The target is the EfeO-type cupredoxin-like domain-containing protein from a Hyphomicrobiales bacterium.

Target sequence: MPNVLIASLMTLLVSTGVASADEFALSIKDHHFEPAELQVPAGKEFTLTVTNEDATAEEFESDDFDAEKVIAGHQSVVIHMEPLDAGRYEFFGEYHEDSAKGALVAK

Starting minibinder sequence: MSYEEKLEAMKEFAEEAKEKFDEKFQDEILILLQDMENAIEKAADEDAGSEDAEEELRDVFDEAIYIYEKLYKRYEEKLKKKKQ

Predicted starting complex, target first:
Amino acid sequence: MPNVLIASLMTLLVSTGVASADEFALSIKDHHFEPAELQVPAGKEFTLTVTNEDATAEEFESDDFDAEKVIAGHQSVVIHMEPLDAGRYEFFGEYHEDSAKGALVAK
Amino acid sequence: MSYEEKLEAMKEFAEEAKEKFDEKFQDEILILLQDMENAIEKAADEDAGSEDAEEELRDVFDEAIYIYEKLYKRYEEKLKKKKQ
Repeated sequence: MPNVLIASLMTLLVSTGVASADEFALSIKDHHFEPAELQVPAGKEFTLTVTNEDATAEEFESDDFDAEKVIAGHQSVVIHMEPLDAGRYEFFGEYHEDSAKGALVAK
Repeated sequence: MSYEEKLEAMKEFAEEAKEKFDEKFQDEILILLQDMENAIEKAADEDAGSEDAEEELRDVFDEAIYIYEKLYKRYEEKLKKKKQ
């Protein structure tokens, strides 16, 4: 039995499926984004899931990538992101602007 | 006012406001109502009626009132700009 074939298949599966980094996530907790800075791929589409862990609403908003999503307490939204050029893209929580701040860093 | 009376007052406001406010404002109020209703239901469950659920109820209603006042001020500023 050629053990080399099994190892090659496992390597291919790992390198092709998970490394593409198609899905990214943020949380809102105690009126703060976690993480406050999130690295995302430049030049690729991706999904961004924003989960509100607080019991009360927050508005995920960015002027840099034109997002405006109100998220009820304990709910999530999934945002389909167009490719971003390399750079820093700020976002904030409109209901708690002083604390709920963050950025996507496209590299 | 009890929490149920506060919830009902905000529901009445939302109904009266449907024709006068923009769709975003109406959607935001509905989300506040959802948070308030969920907190009441959680606190009413005697098995889950712990001190944590009662604290969440207070926090949710205080925060909902805060957000409501912020939204109403935003609406009032829009009205002033239209009159100018």

Every structure here, and every gain or loss in binding, is a computational prediction that no measurement has confirmed.

We begin on the binder's third helix by changing lysine 70 to arginine. The lysine lies against the target's Tyr95. This mutation is predicted to destabilize the complex. Arginine hydrogen-bonds to the backbone of Tyr95 but no longer packs against that residue, so the packing may be worth more than the bond.

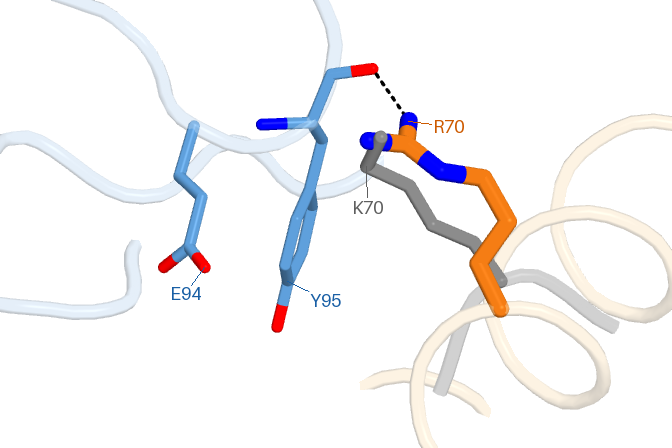
Lysine 70 to arginine near the target's Glu94 and Tyr95, with the old side chain gray, the new one orange and target residues blue. Only one of the repeated predictions is pictured each time, with dashes for its possible hydrogen bonds; the text counts only contacts that most of the models share.

On the second helix, we change glutamate 28 to lysine. The glutamate rests on the target's Val70 and hydrogen-bonds to Tyr95, close to the like charges of Glu59 and Glu94. Predicted stability stays about the same, so we keep the starting design. Lysine retains Val70 and forms salt bridges with the target's Glu59 and Glu68. However, the Tyr95 bond disappears and the binder's Lys24 loses its bridge to Glu59, so gains and losses may cancel.

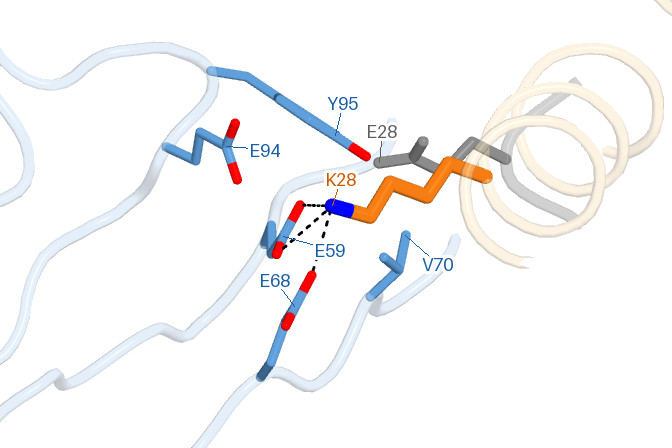
Glutamate 28 to lysine, with the target's Glu59, Glu68, Val70, Glu94 and Tyr95.

One turn along, we take leucine 32 to arginine. The leucine only grazes the target's Ala57. The candidate is predicted to destabilize the complex severely, and no reliable binding arrangement emerges. So light a contact does not explain so large a loss, though there may be little room for a long, charged side chain.

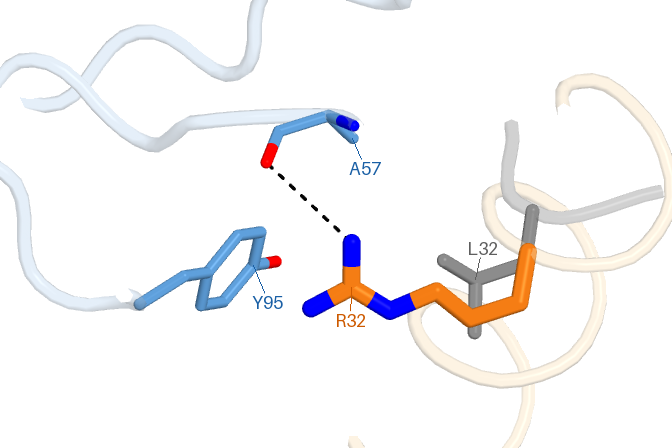
Leucine 32 to arginine, with the target's Ala57 and Tyr95.

Now we return to the lysine lying on the target's Tyr95 and change lysine 70 to valine. The prediction is a strongly destabilized complex, with the binder's placement uncertain. Valine is probably too short to reach the ring. Together with the arginine result, this suggests that lysine's long, slender chain fits particularly well.

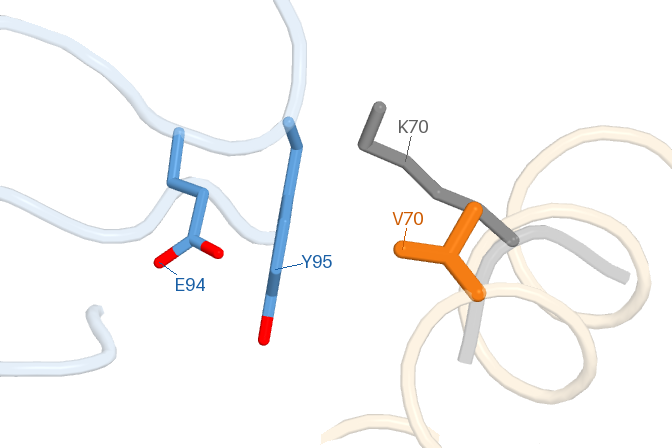
Lysine 70 to valine, with the target's Glu94 and Tyr95.

Next door, we change leucine 71 to isoleucine. The leucine makes only glancing contact with the target's Tyr95. This mutation is predicted to stabilize the complex, and we carry it forward. Isoleucine packs against the tyrosine, perhaps because branching nearer the backbone puts its nonpolar bulk closer to the ring. The binder's Glu28 also ends up clear of the target's like-charged Glu94.

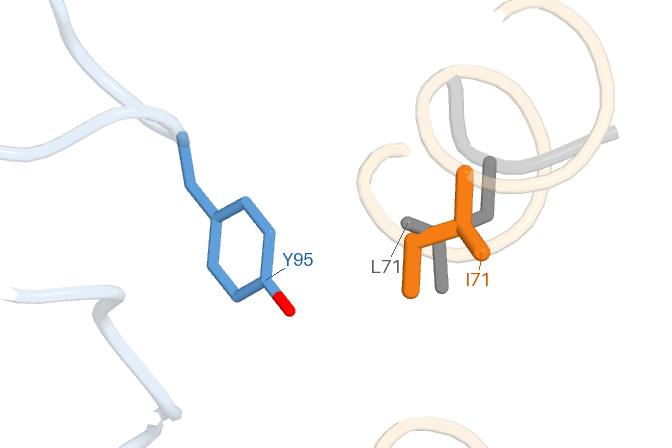
Leucine 71 to isoleucine beside the target's Tyr95.

From this new best design so far, we take isoleucine 71 to aspartate, replacing that same contact with Tyr95. A large destabilization is predicted, and the model finds no convincing way to dock the binder. A short, charged side chain is probably a poor partner for an aromatic surface that suits isoleucine.

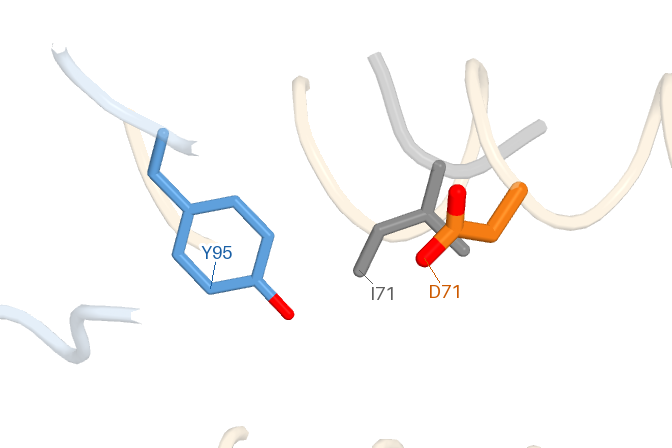
Isoleucine 71 to aspartate beside the target's Tyr95.

Also on the third helix, we change tyrosine 66 to glutamate. The tyrosine brushes the target's Tyr95 and His96. The complex is predicted to be about as stable as before, so tyrosine stays. Glutamate makes no lasting target contact, while the binder's Lys70 gains a hydrogen bond to the backbone of Tyr95. Position 66 seems peripheral.

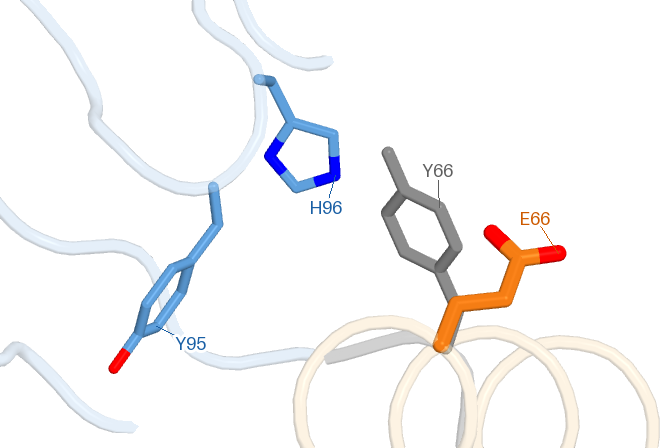
Tyrosine 66 to glutamate, with the target's Tyr95 and His96.

Back on the second helix, we take aspartate 35 to leucine. The aspartate sits against the target's Thr56 and hydrogen-bonds to the backbone at Ala57 and Gly73, both in loops. The mutation is predicted to destabilize the complex greatly, leaving no dependable bound structure. Leucine's side chain cannot accept hydrogen bonds, so it likely removes an anchor and leaves those backbone groups without a partner.

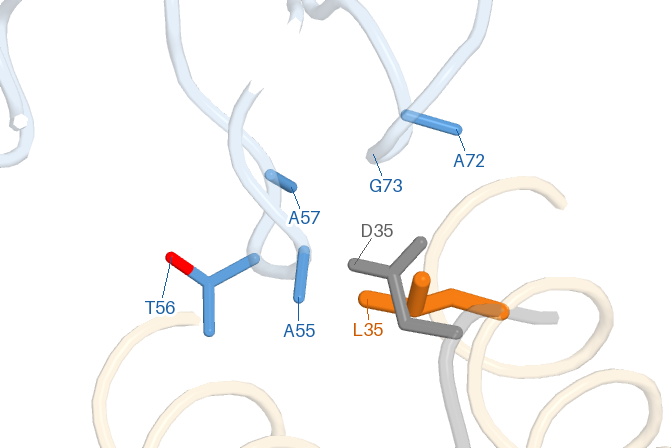
Aspartate 35 to leucine among the target's Ala55, Thr56, Ala57, Ala72 and Gly73.

The next candidate changes arginine 74 to phenylalanine, on the third helix. In the best design so far, the arginine forms salt bridges with the target's Glu59 and Glu94. Predicted stability falls. Phenylalanine merely skims Glu94, and the binder's Lys24 stops packing against the target's Glu68. This acidic patch apparently prefers a positive charge to a neutral ring.

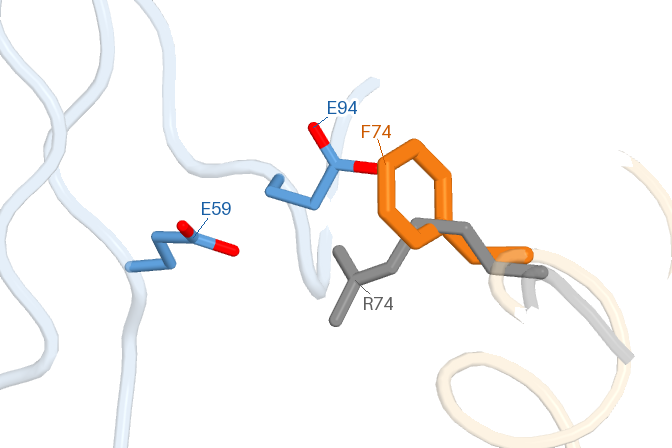
Arginine 74 to phenylalanine, with the target's Glu59 and Glu94.

On the same helix, we change isoleucine 67 to glutamate. The isoleucine nestles against the target's Tyr95. Here the complex is predicted to be much less stable, and the binder cannot be placed with confidence. As at position 71, the likely cost is trading nonpolar packing for a charge that would rather stay in water.

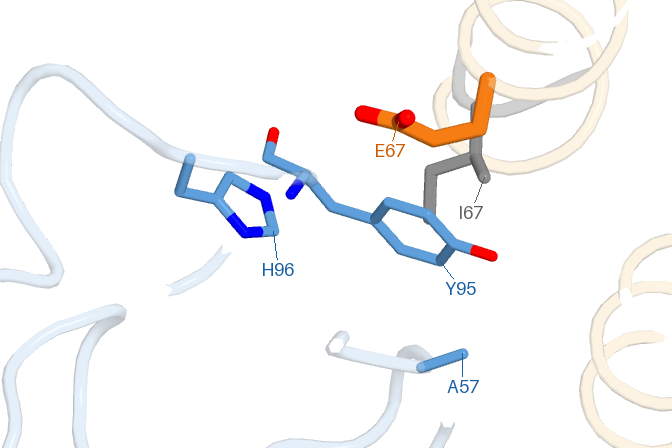
Isoleucine 67 to glutamate, with the target's Ala57, Tyr95 and His96.

We revisit the arginine bridging the target's Glu59 and Glu94, changing arginine 74 to lysine. The candidate is predicted to stabilize the complex and becomes the best design so far. Lysine keeps Glu59 and exchanges Glu94 for Glu68, while the binder's Lys24 lets go of both Glu59 and Glu68. The contacts alone do not explain the gain, but lysine's compact charged tip may fit these glutamates better.

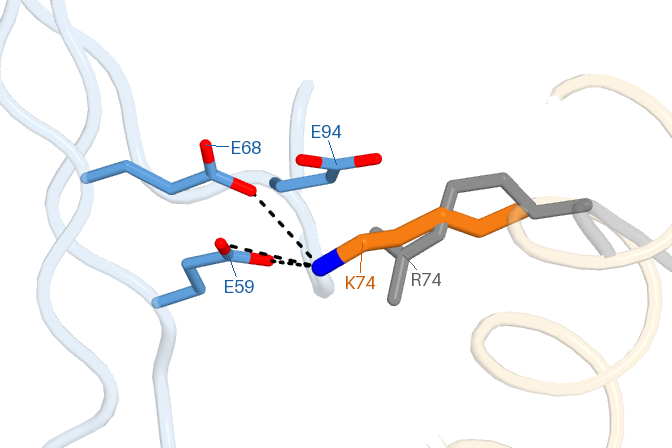
Arginine 74 to lysine, with the target's Glu59, Glu68 and Glu94.

Now we combine glutamate 63 to tyrosine with tyrosine 66 to valine, both on the third helix. The glutamate touches the target's Thr56 and hydrogen-bonds to His96, while the original tyrosine lightly touches Tyr95 and His96. Together they are predicted to destabilize the complex.

The new tyrosine packs against the target's His31 and His96, and valine has no persistent contact. The binder's Glu56 and Asp59 gain hydrogen bonds to the target's His74 and His31, respectively, but its Asp35 stops packing on Thr56. Losing the His96 bond and the Thr56 packing may outweigh the gains, although we cannot separate the two mutations.

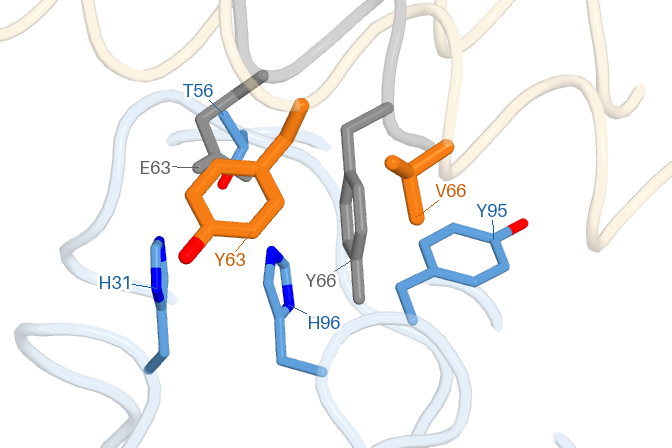
Glutamate 63 to tyrosine and tyrosine 66 to valine, with the target's His31, Thr56, Tyr95 and His96.

Another candidate pairs alanine 44 to lysine with glutamate 63 to aspartate. The alanine, on the second helix, has no regular target contact, and the glutamate again meets the target's Thr56 and His96. This pair is predicted to stabilize the complex, so both mutations are kept. Lys44 also stays off the target, while Asp63 preserves the glutamate's contacts and adds a hydrogen bond to Thr56. The shorter acid may fit more snugly, but neither mutation is tested alone, so the credit belongs to the pair.

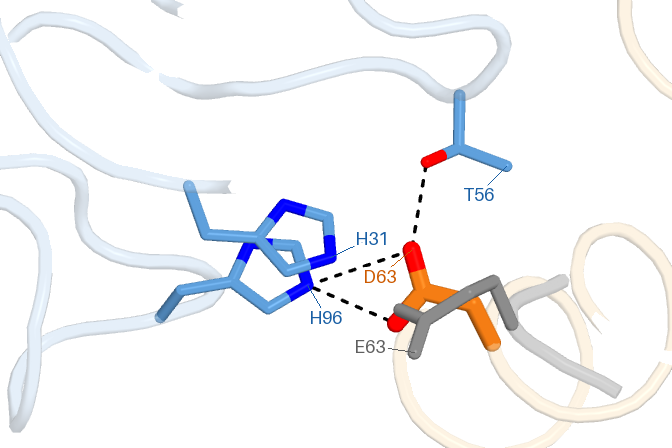
Glutamate 63 to aspartate, with the target's His31, Thr56 and His96.

Near the end of the third helix, we change leucine 79 to glutamate. The leucine has no consistent contact with the target. We see essentially no change in predicted stability, and leucine remains. Glutamate does not engage the target either, which probably explains the indifference.

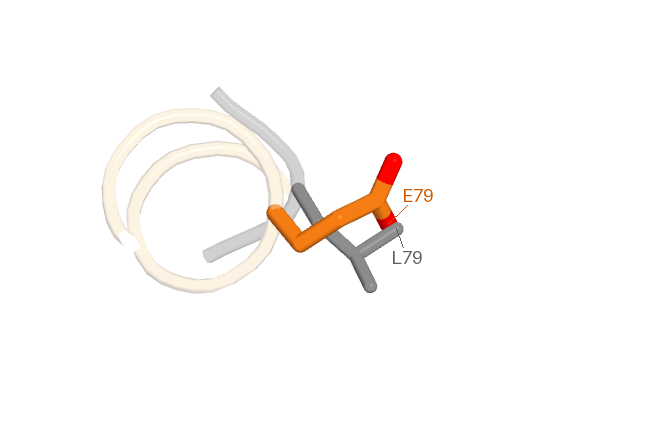
Leucine 79 to glutamate, with no target residue close enough to be drawn.

On the second helix, we take isoleucine 31 to valine. The isoleucine packs against the target's Val70 and Ala72. The mutation is predicted neither to stabilize nor to destabilize the complex appreciably, and we retain isoleucine. Valine reaches the same residues, so a slightly smaller nonpolar side chain appears sufficient.

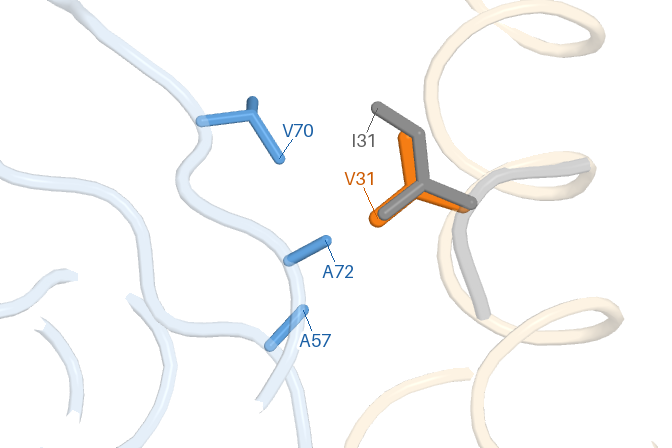
Isoleucine 31 to valine, with the target's Ala57, Val70 and Ala72.

At that same contact with Val70 and Ala72, we change isoleucine 31 to arginine. This is predicted to destabilize the complex sharply. Arginine still touches both residues, so the difference probably lies in putting a bulky, charged group against a small nonpolar patch.

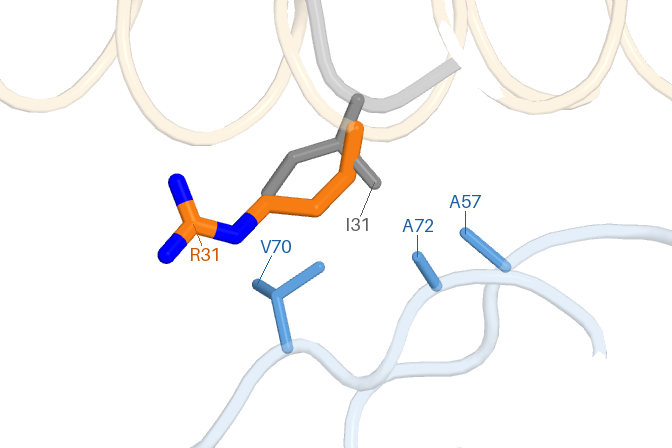
Isoleucine 31 to arginine, with the target's Ala57, Val70 and Ala72.

One turn back, we change glutamate 28 to histidine. The glutamate still rests on the target's Val70 and hydrogen-bonds to Tyr95, near Glu59. The predicted result is a far less stable complex. Histidine bonds to and packs against Tyr95 but leaves Val70, and the binder's Lys74 loses its salt bridge to Glu59. New packing of the binder's Glu56 and Val60 on the target's Ala55 apparently cannot compensate. Glutamate and lysine both reach Val70, which suggests that a flexible chain matters more here than its charge.

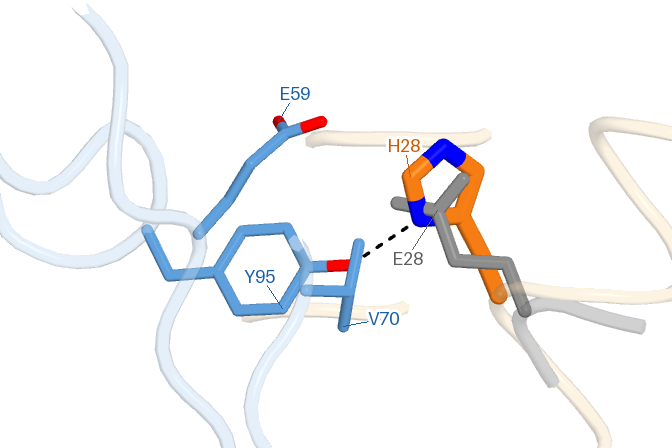
Glutamate 28 to histidine, with the target's Glu59, Val70 and Tyr95.

The best design overall carries leucine 71 to isoleucine, arginine 74 to lysine, alanine 44 to lysine and glutamate 63 to aspartate. It is predicted to form a much more stable complex than the starting design, with a confidently modelled interface.

Final sequence: MSYEEKLEAMKEFAEEAKEKFDEKFQDEILILLQDMENAIEKAKDEDAGSEDAEEELRDVFDDAIYIYEKIYKKYEEKLKKKKQ

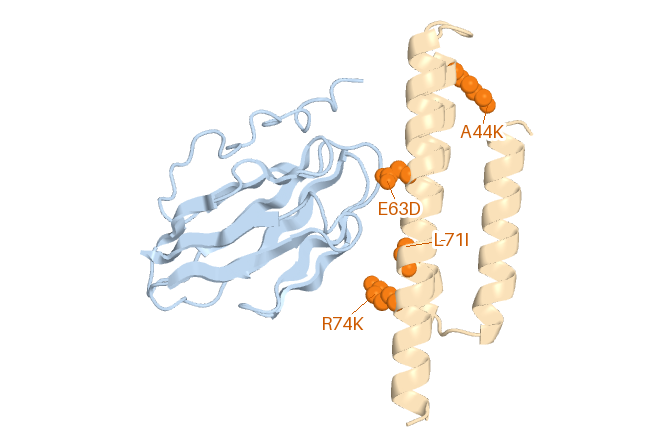
The whole final complex, with the target pale blue, the binder pale orange and side chains that differ from the start as orange spheres.

So what does this target want? The predictions favor surrounding its Tyr95 with the binder's Ile67, Ile71 and the slender chain of Lys70, and covering its Val70 and Ala72 with isoleucine or valine at binder position 31. They favor Asp35 for bonding to the target's loop backbone and, with the caveat of its paired mutation, Asp63 for Thr56 and His96. Binder position 74 does best with lysine facing the target's Glu59, and position 28 with a flexible chain that reaches the target's Val70.

On the binder, the predictions argue against arginine at 31 or 32, acids at 67 or 71, and arginine or valine at 70. They also disfavor leucine at 35, histidine at 28 and phenylalanine at 74, while positions 66 and 79 accept glutamate with little predicted effect.